Biochemist: What is the target, and where does the binder sit?

Structural biologist: It is OPG106, a poxvirus dual specificity protein phosphatase. The binder, a nanobody, sits on a mostly helical surface bordered by loops.

Biochemist: The target sequence is: MDKKSLYKYLLLRSTGDMHKAKSPTIMTRVTNNVYLGNYKNAMDAPSSEVKFKYVLNLTMDKYTLPNSNINIIHIPLVDDTTTDISKYFDDVTAFLSKCDQRNEPVLVHCAAGVNRSGAMILAYLMSKNKESLPMLYFLYVYHSMRDLRGAFVENPSFKRQIIEKYVIDKN

The starting nanobody, numbered sequentially rather than by an antibody scheme, is: QWQLVESGGGLVQAGGSLRLSCTASGFIFILVDLGWYRQTAGNEREWVAFIRNNGRTYYADSVKGRFTISRDNAKNTVYLQMNSLKPEDTAVYYCAATRRILKKTSWGQGTPVTVSS

Predicted starting complex, target first:
Amino acid sequence: MDKKSLYKYLLLRSTGDMHKAKSPTIMTRVTNNVYLGNYKNAMDAPSSEVKFKYVLNLTMDKYTLPNSNINIIHIPLVDDTTTDISKYFDDVTAFLSKCDQRNEPVLVHCAAGVNRSGAMILAYLMSKNKESLPMLYFLYVYHSMRDLRGAFVENPSFKRQIIEKYVIDKN
Amino acid sequence: QWQLVESGGGLVQAGGSLRLSCTASGFIFILVDLGWYRQTAGNEREWVAFIRNNGRTYYADSVKGRFTISRDNAKNTVYLQMNSLKPEDTAVYYCAATRRILKKTSWGQGTPVTVSS
Repeated sequence: MDKKSLYKYLLLRSTGDMHKAKSPTIMTRVTNNVYLGNYKNAMDAPSSEVKFKYVLNLTMDKYTLPNSNINIIHIPLVDDTTTDISKYFDDVTAFLSKCDQRNEPVLVHCAAGVNRSGAMILAYLMSKNKESLPMLYFLYVYHSMRDLRGAFVENPSFKRQIIEKYVIDKN
Repeated sequence: QWQLVESGGGLVQAGGSLRLSCTASGFIFILVDLGWYRQTAGNEREWVAFIRNNGRTYYADSVKGRFTISRDNAKNTVYLQMNSLKPEDTAVYYCAATRRILKKTSWGQGTPVTVSS
């Protein structure tokens, strides 16, 4: 199967069922220390039972979290079809890996907790693939996260950038 | 790599209760489906209960209403609450983790349960 055909296949196999998906309202613990959430989850982070060390803010809104020791890392991204998020994949996945290694909880968020933050979480999960063909691992992770959260990486451009980096370019 | 460690088995009188636990380590817990199986000597392993990564549960007819499967994703642990135990529930209970799309199943070592009259 050539690259173009594989790409079209994976896009088709990761859409369809998402037309009625609802944006999740509760943050998800993805790994021991990495959480995925929305803007409200980030505003509530100082009062969370999880003692977050970091918030990775992927919205355009630069904010502070007063009366907290939480370190805010801001990567402003637009949720559209033209933004190149793939240039951040290596730095973000390495940072999240260090958070897991050091037991330092981090909340990765955007506005709805679906596209921008979902794509970075999907990149992180793909970067951890040690044992499976990248195509099968992409389908496994994408559908498992969708089963759990409902709406997950609905932006087709962001999904394309994940597939290019972690499925097509891996071989 | 995946490790599944069961605990909570033992000896209990009929009508009693036990809670089995299975702690998973290695991979990403929210990406797997989990189940409990049981086996008696000389017989095939019997499915008991199943819980998907999204929390949906399924039970064998022989245990419906008596057993409850649950998961705690913060502790990477799946539970089987067994109430109203009967002597025929006596078996070795196995935890299983399934990555359905990858067609991979990992098994624990088993925890024995004996229900006496």

Structural biologist: Every structure and outcome here is computed, with nothing measured in a lab.

Biochemist: Is I30F with R99N and L102I an upgrade or a downgrade?

Structural biologist: A large predicted downgrade. Originally, binder Ile30 nestles against target Val30, Met145 and Leu148, Arg99 pairs with target Glu131, and Leu102 meets target Leu136, Tyr137 and Tyr140. The variant has no reliable placement, and no single swap can be blamed.

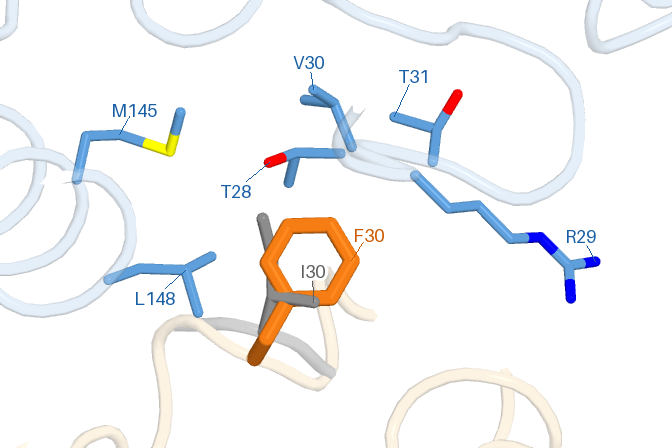
I30F near target Val30, Met145 and Leu148, with the old side chain gray, the new one orange and target residues blue. Here and below, any dashes link polar atoms that lie close in one sampled model; the description keeps to bonds found in a majority of the models.

Biochemist: Is binding preserved with R99D alone?

Structural biologist: No, predicted binding falls sharply. In CDR3, Asp99 keeps neither arginine's salt bridge to target Glu131 nor its contact with target Tyr140. Binder Arg52 also loses target Asp147, suggesting a wider disturbance.

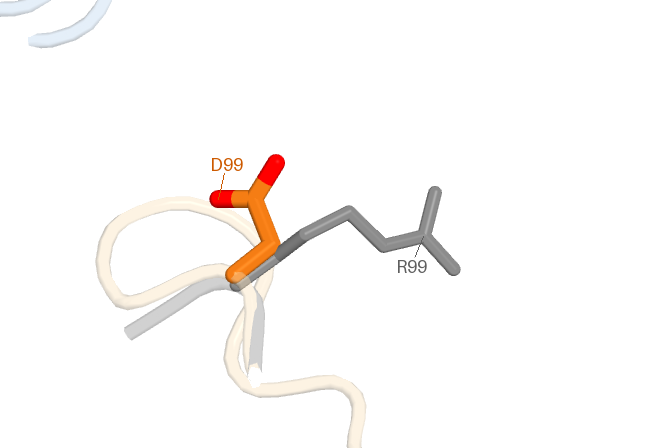
R99D, with the old binder laid onto the new pose and no target residue close enough to draw.

Biochemist: Is I101Y bad news for binding?

Structural biologist: No, good news: predicted binding rises, making this the running best. In CDR3, Ile101 touches target Leu139, Tyr140 and His143. Tyrosine keeps the latter two and hydrogen-bonds to target Asp147, so a ring with a polar tip seems to suit this spot.

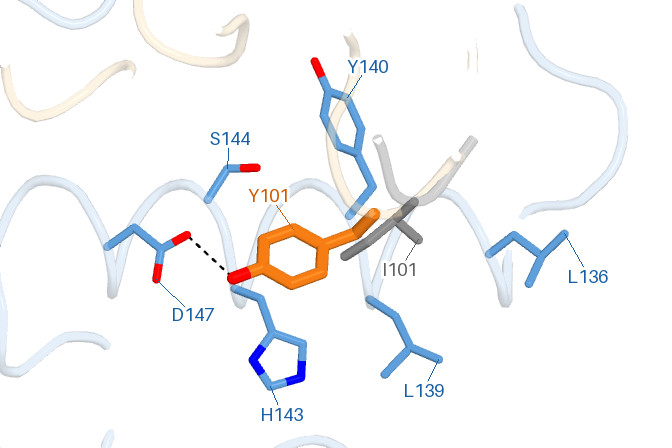
I101Y beside target Leu139, Tyr140, His143 and Asp147.

Biochemist: With Tyr101 carried forward, is V32T likely to strengthen binding?

Structural biologist: No, it is predicted to weaken it. Either CDR1 residue only grazes target Tyr140. Elsewhere, some contacts form, but binder Leu31, Ala74 and Tyr101 lose hydrogen bonds, so the cost may be indirect.

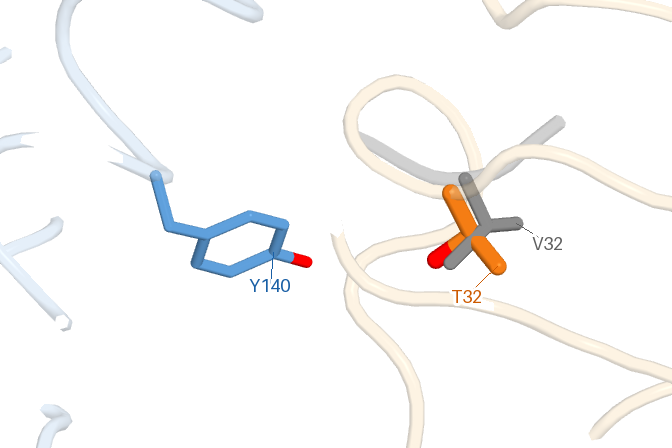
V32T beside target Tyr140.

Biochemist: A colleague thinks I28L, T98I and R99L together bind more poorly than the running best. Do they?

Structural biologist: Yes, the prediction agrees. In CDR1, Leu28 keeps target Leu125 but loses Lys128. Leu99 still rests on target Tyr140 but has no charge to pair with Glu131, while binder position 98 makes no lasting contact either way. Backbone bonds to target Arg29 also disappear, and any of these losses could matter.

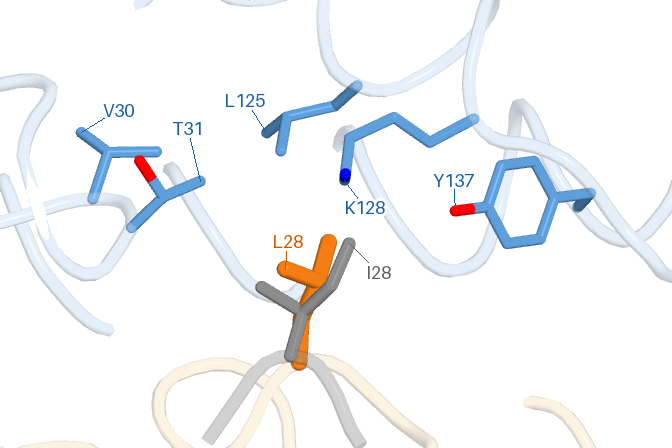
I28L near target Leu125 and Lys128.

Biochemist: True or false: R99D, now alongside Tyr101, binds less tightly than the running best.

Structural biologist: True, far less tightly in the prediction. The swap removes the arginine that reaches target Glu131 and Tyr140, and no dependable pose emerges. In this setting, an acid seems a poor substitute.

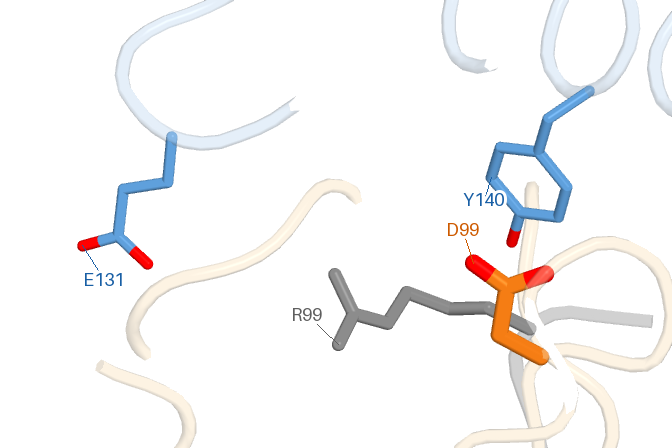
R99D near target Glu131 and Tyr140.

Biochemist: Is I28F with L31F and R52S an upgrade or a downgrade?

Structural biologist: A steep computed downgrade, with the binder's placement uncertain. Beforehand, Ile28 meets target Leu125 and Lys128, Leu31 fits against target Tyr140, Ser144 and Met145, and CDR2's Arg52 pairs with target Asp147. Crowding by the rings or loss of the salt bridge could be responsible.

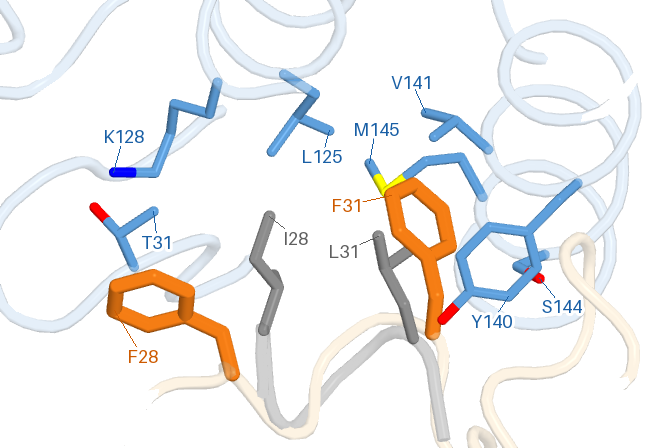
L31F and I28F laid onto the earlier pose, near target Leu125, Lys128, Tyr140 and Met145.

Biochemist: Does L31W preserve binding?

Structural biologist: No, modelled binding is greatly reduced, and no convincing pose remains. Leucine lies close against the target helix, with a backbone hydrogen bond to Tyr140. Tryptophan is probably too bulky for that space.

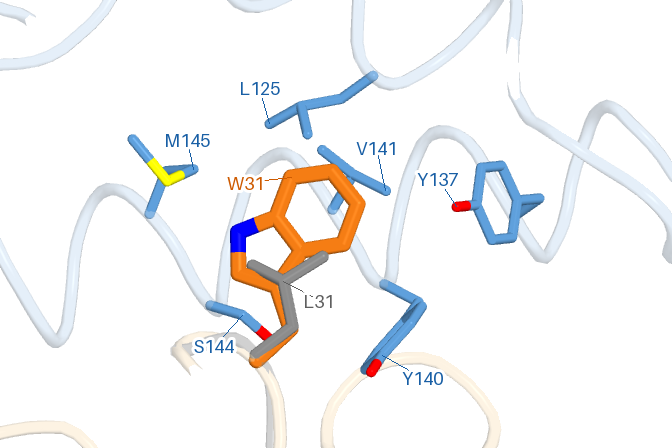
L31W laid onto the earlier pose, near target Tyr140, Ser144 and Met145.

Biochemist: Frankly, is I30F with R100L bad news?

Structural biologist: Yes, predicted binding suffers badly, leaving no trustworthy pose. In the running best, Ile30 contacts target Val30 and Leu148, while Arg100 only brushes target Tyr140 and Asp147. Both steps containing Phe30 fare poorly, hinting that its ring fits badly, though neither isolates it.

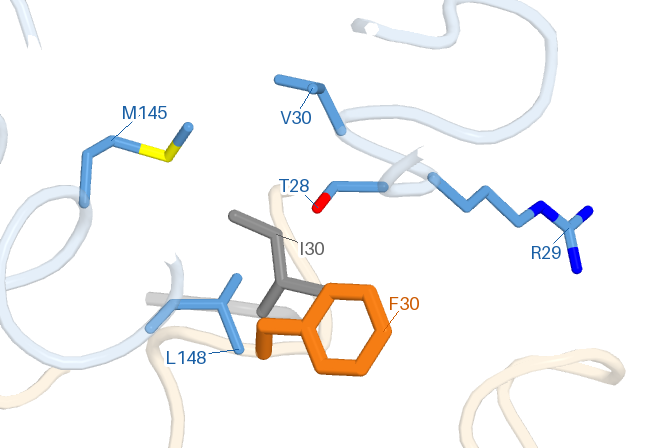
I30F near target Val30, Met145 and Leu148.

Biochemist: Are N54P, Y101N and L102Y together likely to strengthen binding?

Structural biologist: No, they are expected to weaken it greatly, and the pose is unresolved. Proline cannot reproduce Asn54's hydrogen bond to the backbone of target Asp147, Asn101 lacks the ring that lies against target Tyr140 and His143, and Tyr102 adds bulk near target Leu136. This step cannot separate those effects.

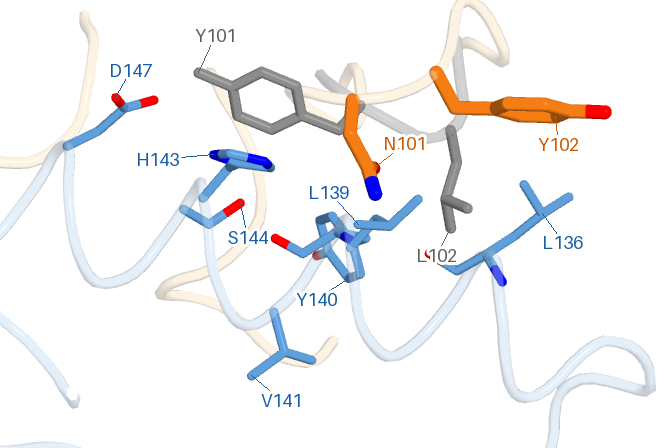
Y101N and L102Y laid onto the earlier pose, near target Leu136, Tyr140, His143 and Asp147.

Biochemist: My colleague expects poorer binding from I30K, R99V and K104T. Is that so?

Structural biologist: Yes, predicted binding is far poorer, with no settled pose. Lys30 brings charge to the greasy patch at target Val30 and Leu148, while the other swaps remove the salt bridges to target Glu131. Either change could be costly.

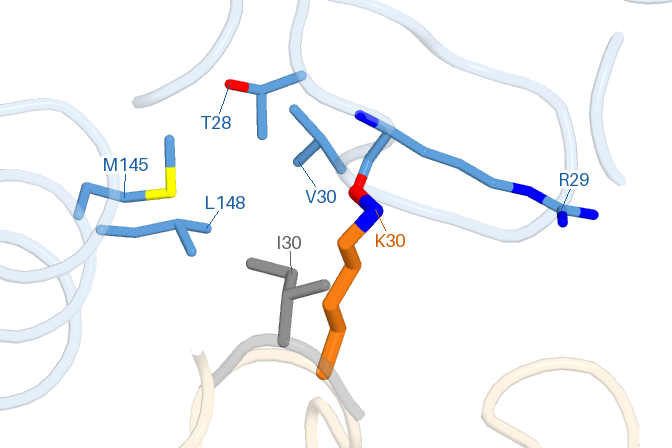
I30K near target Arg29, Val30 and Leu148.

Biochemist: True or false: L102Y alone binds less tightly than the running best.

Structural biologist: False; computed binding is roughly equal, and the swap is not kept. Tyrosine retains leucine's contacts with target Leu136 and Tyr140 and adds Glu131, but binder Lys104 loses its salt bridge and Tyr101 its hydrogen bond. Gains and losses may cancel.

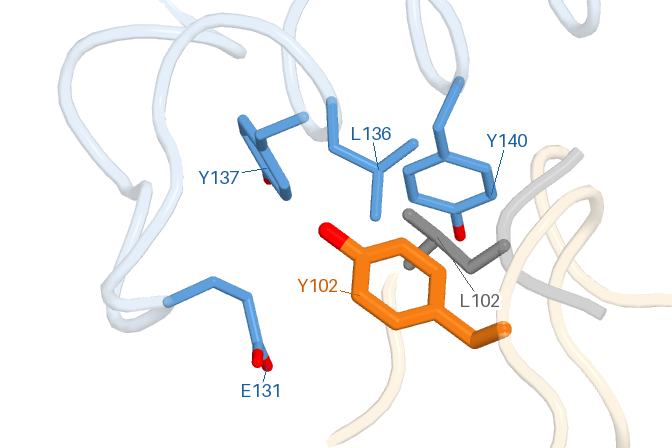
L102Y beside target Glu131, Leu136 and Tyr140.

Biochemist: L31K with N53S: upgrade or downgrade?

Structural biologist: A major predicted downgrade, without a credible pose. Lysine puts a charge where leucine meets target Tyr140 and Met145, and serine may be too short for Asn53's bond to the backbone of target Ser144.

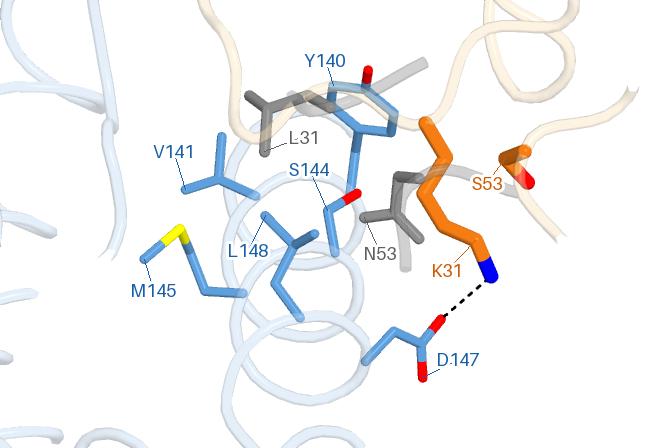
L31K and N53S near target Tyr140, Ser144 and Met145.

Biochemist: Is binding preserved with I28N and D33N?

Structural biologist: Preserved and improved in the prediction, so both join the running best. Ile28 leans on target Leu125 and Lys128, whereas Asn28 only skims target Val30, Thr31, Leu125 and Tyr137. Binder position 33 has no stable contact before or after. Binder Arg100 gains a salt bridge to target Asp147 as Tyr101 loses its bond there, but the contacts don't clearly explain the gain.

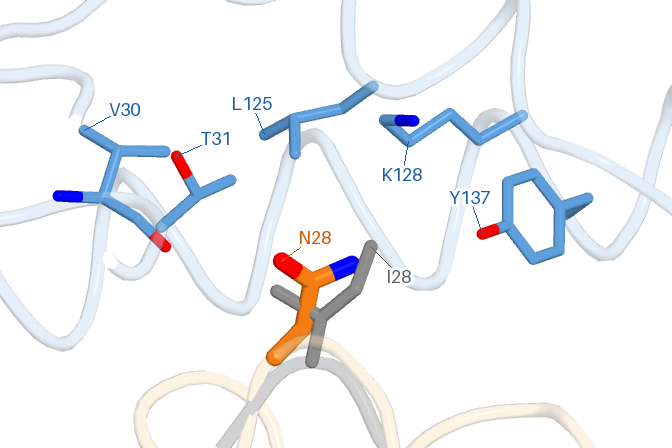
I28N near target Val30, Thr31, Leu125 and Tyr137.

Biochemist: Is adding V32T, T98I and R99D bad news?

Structural biologist: No, good news: modelled binding rises, and all three are kept. Thr32 now hydrogen-bonds to target Tyr140, which valine hardly reaches. Asp99 touches that ring too, without arginine's bridge to target Glu131, and Ile98 makes no steady contact. Binder Asn28 also gains a bond to the backbone of target Val30. Each swap appears in an earlier losing step, so their effects seem to depend on one another or on Asn28 and Asn33.

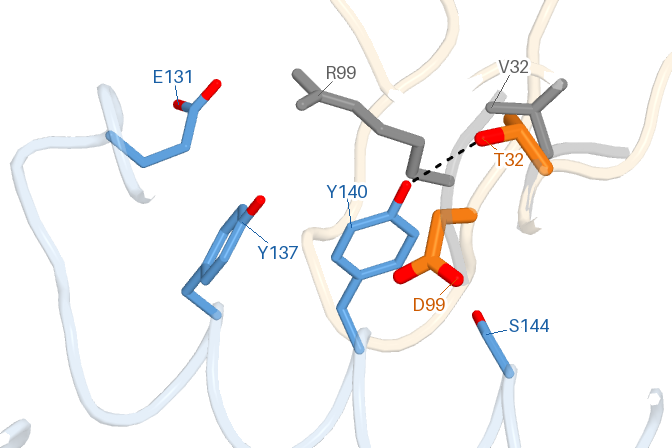
R99D and V32T near target Glu131, Tyr137 and Tyr140.

Biochemist: Is N53Y with D99F likely to strengthen binding?

Structural biologist: No, it is predicted to weaken it severely. Tyr53 trades asparagine's bond to the backbone of target Ser144 for one to Asp147, while Phe99 stays against target Tyr140. Binder Leu31 and Asn54 also lose hydrogen bonds, so the added bulk may disrupt a close polar fit.

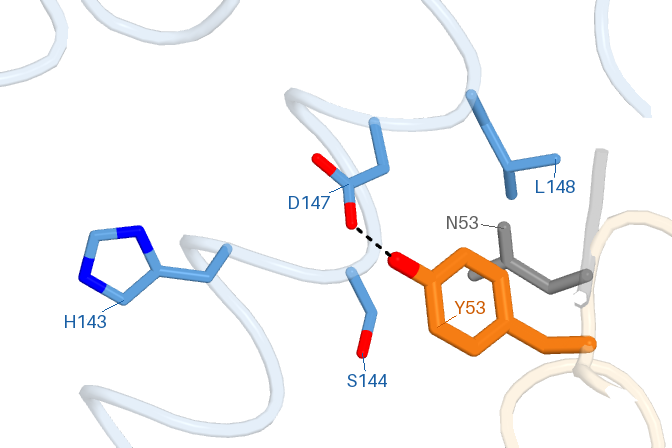
N53Y beside target Ser144, Asp147 and Leu148.

Biochemist: Which design is best overall?

Structural biologist: The one carrying I28N, V32T, D33N, T98I, R99D and I101Y. It is predicted to bind far better than the start, with a confidently modelled interface.

Its sequence is: QWQLVESGGGLVQAGGSLRLSCTASGFNFILTNLGWYRQTAGNEREWVAFIRNNGRTYYADSVKGRFTISRDNAKNTVYLQMNSLKPEDTAVYYCAAIDRYLKKTSWGQGTPVTVSS

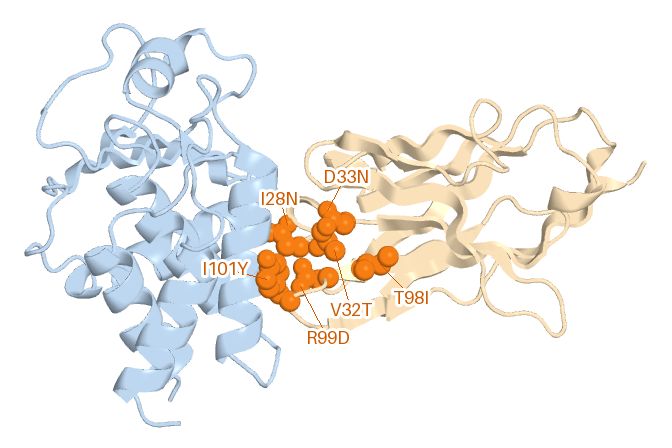
The final complex, with the target pale blue, the binder pale orange and side chains that differ from the start as orange spheres.

Biochemist: So what does this target want from a binder?

Structural biologist: The predictions favor aliphatic side chains in CDR1: Ile30 against the target loop around Val30, and Leu31 against target Leu125 and Met145. They favor surrounding target Tyr140 with binder Tyr101, the only gain traced to a single swap, and leucine or tyrosine at 102. Polar contacts complete the fit, with binder Arg52, Asn53 and Asn54 engaging target Ser144 and Asp147, and binder Lys104 pairing with target Glu131.

Binder Asn28, Thr32 and Asp99 are favored only as parts of combinations, and the latter two hurt when introduced alone. The predictions argue against tryptophan at binder position 31 and, less directly, against rings or lysine at 30 and 31 and against disturbing CDR2's hydrogen bonds.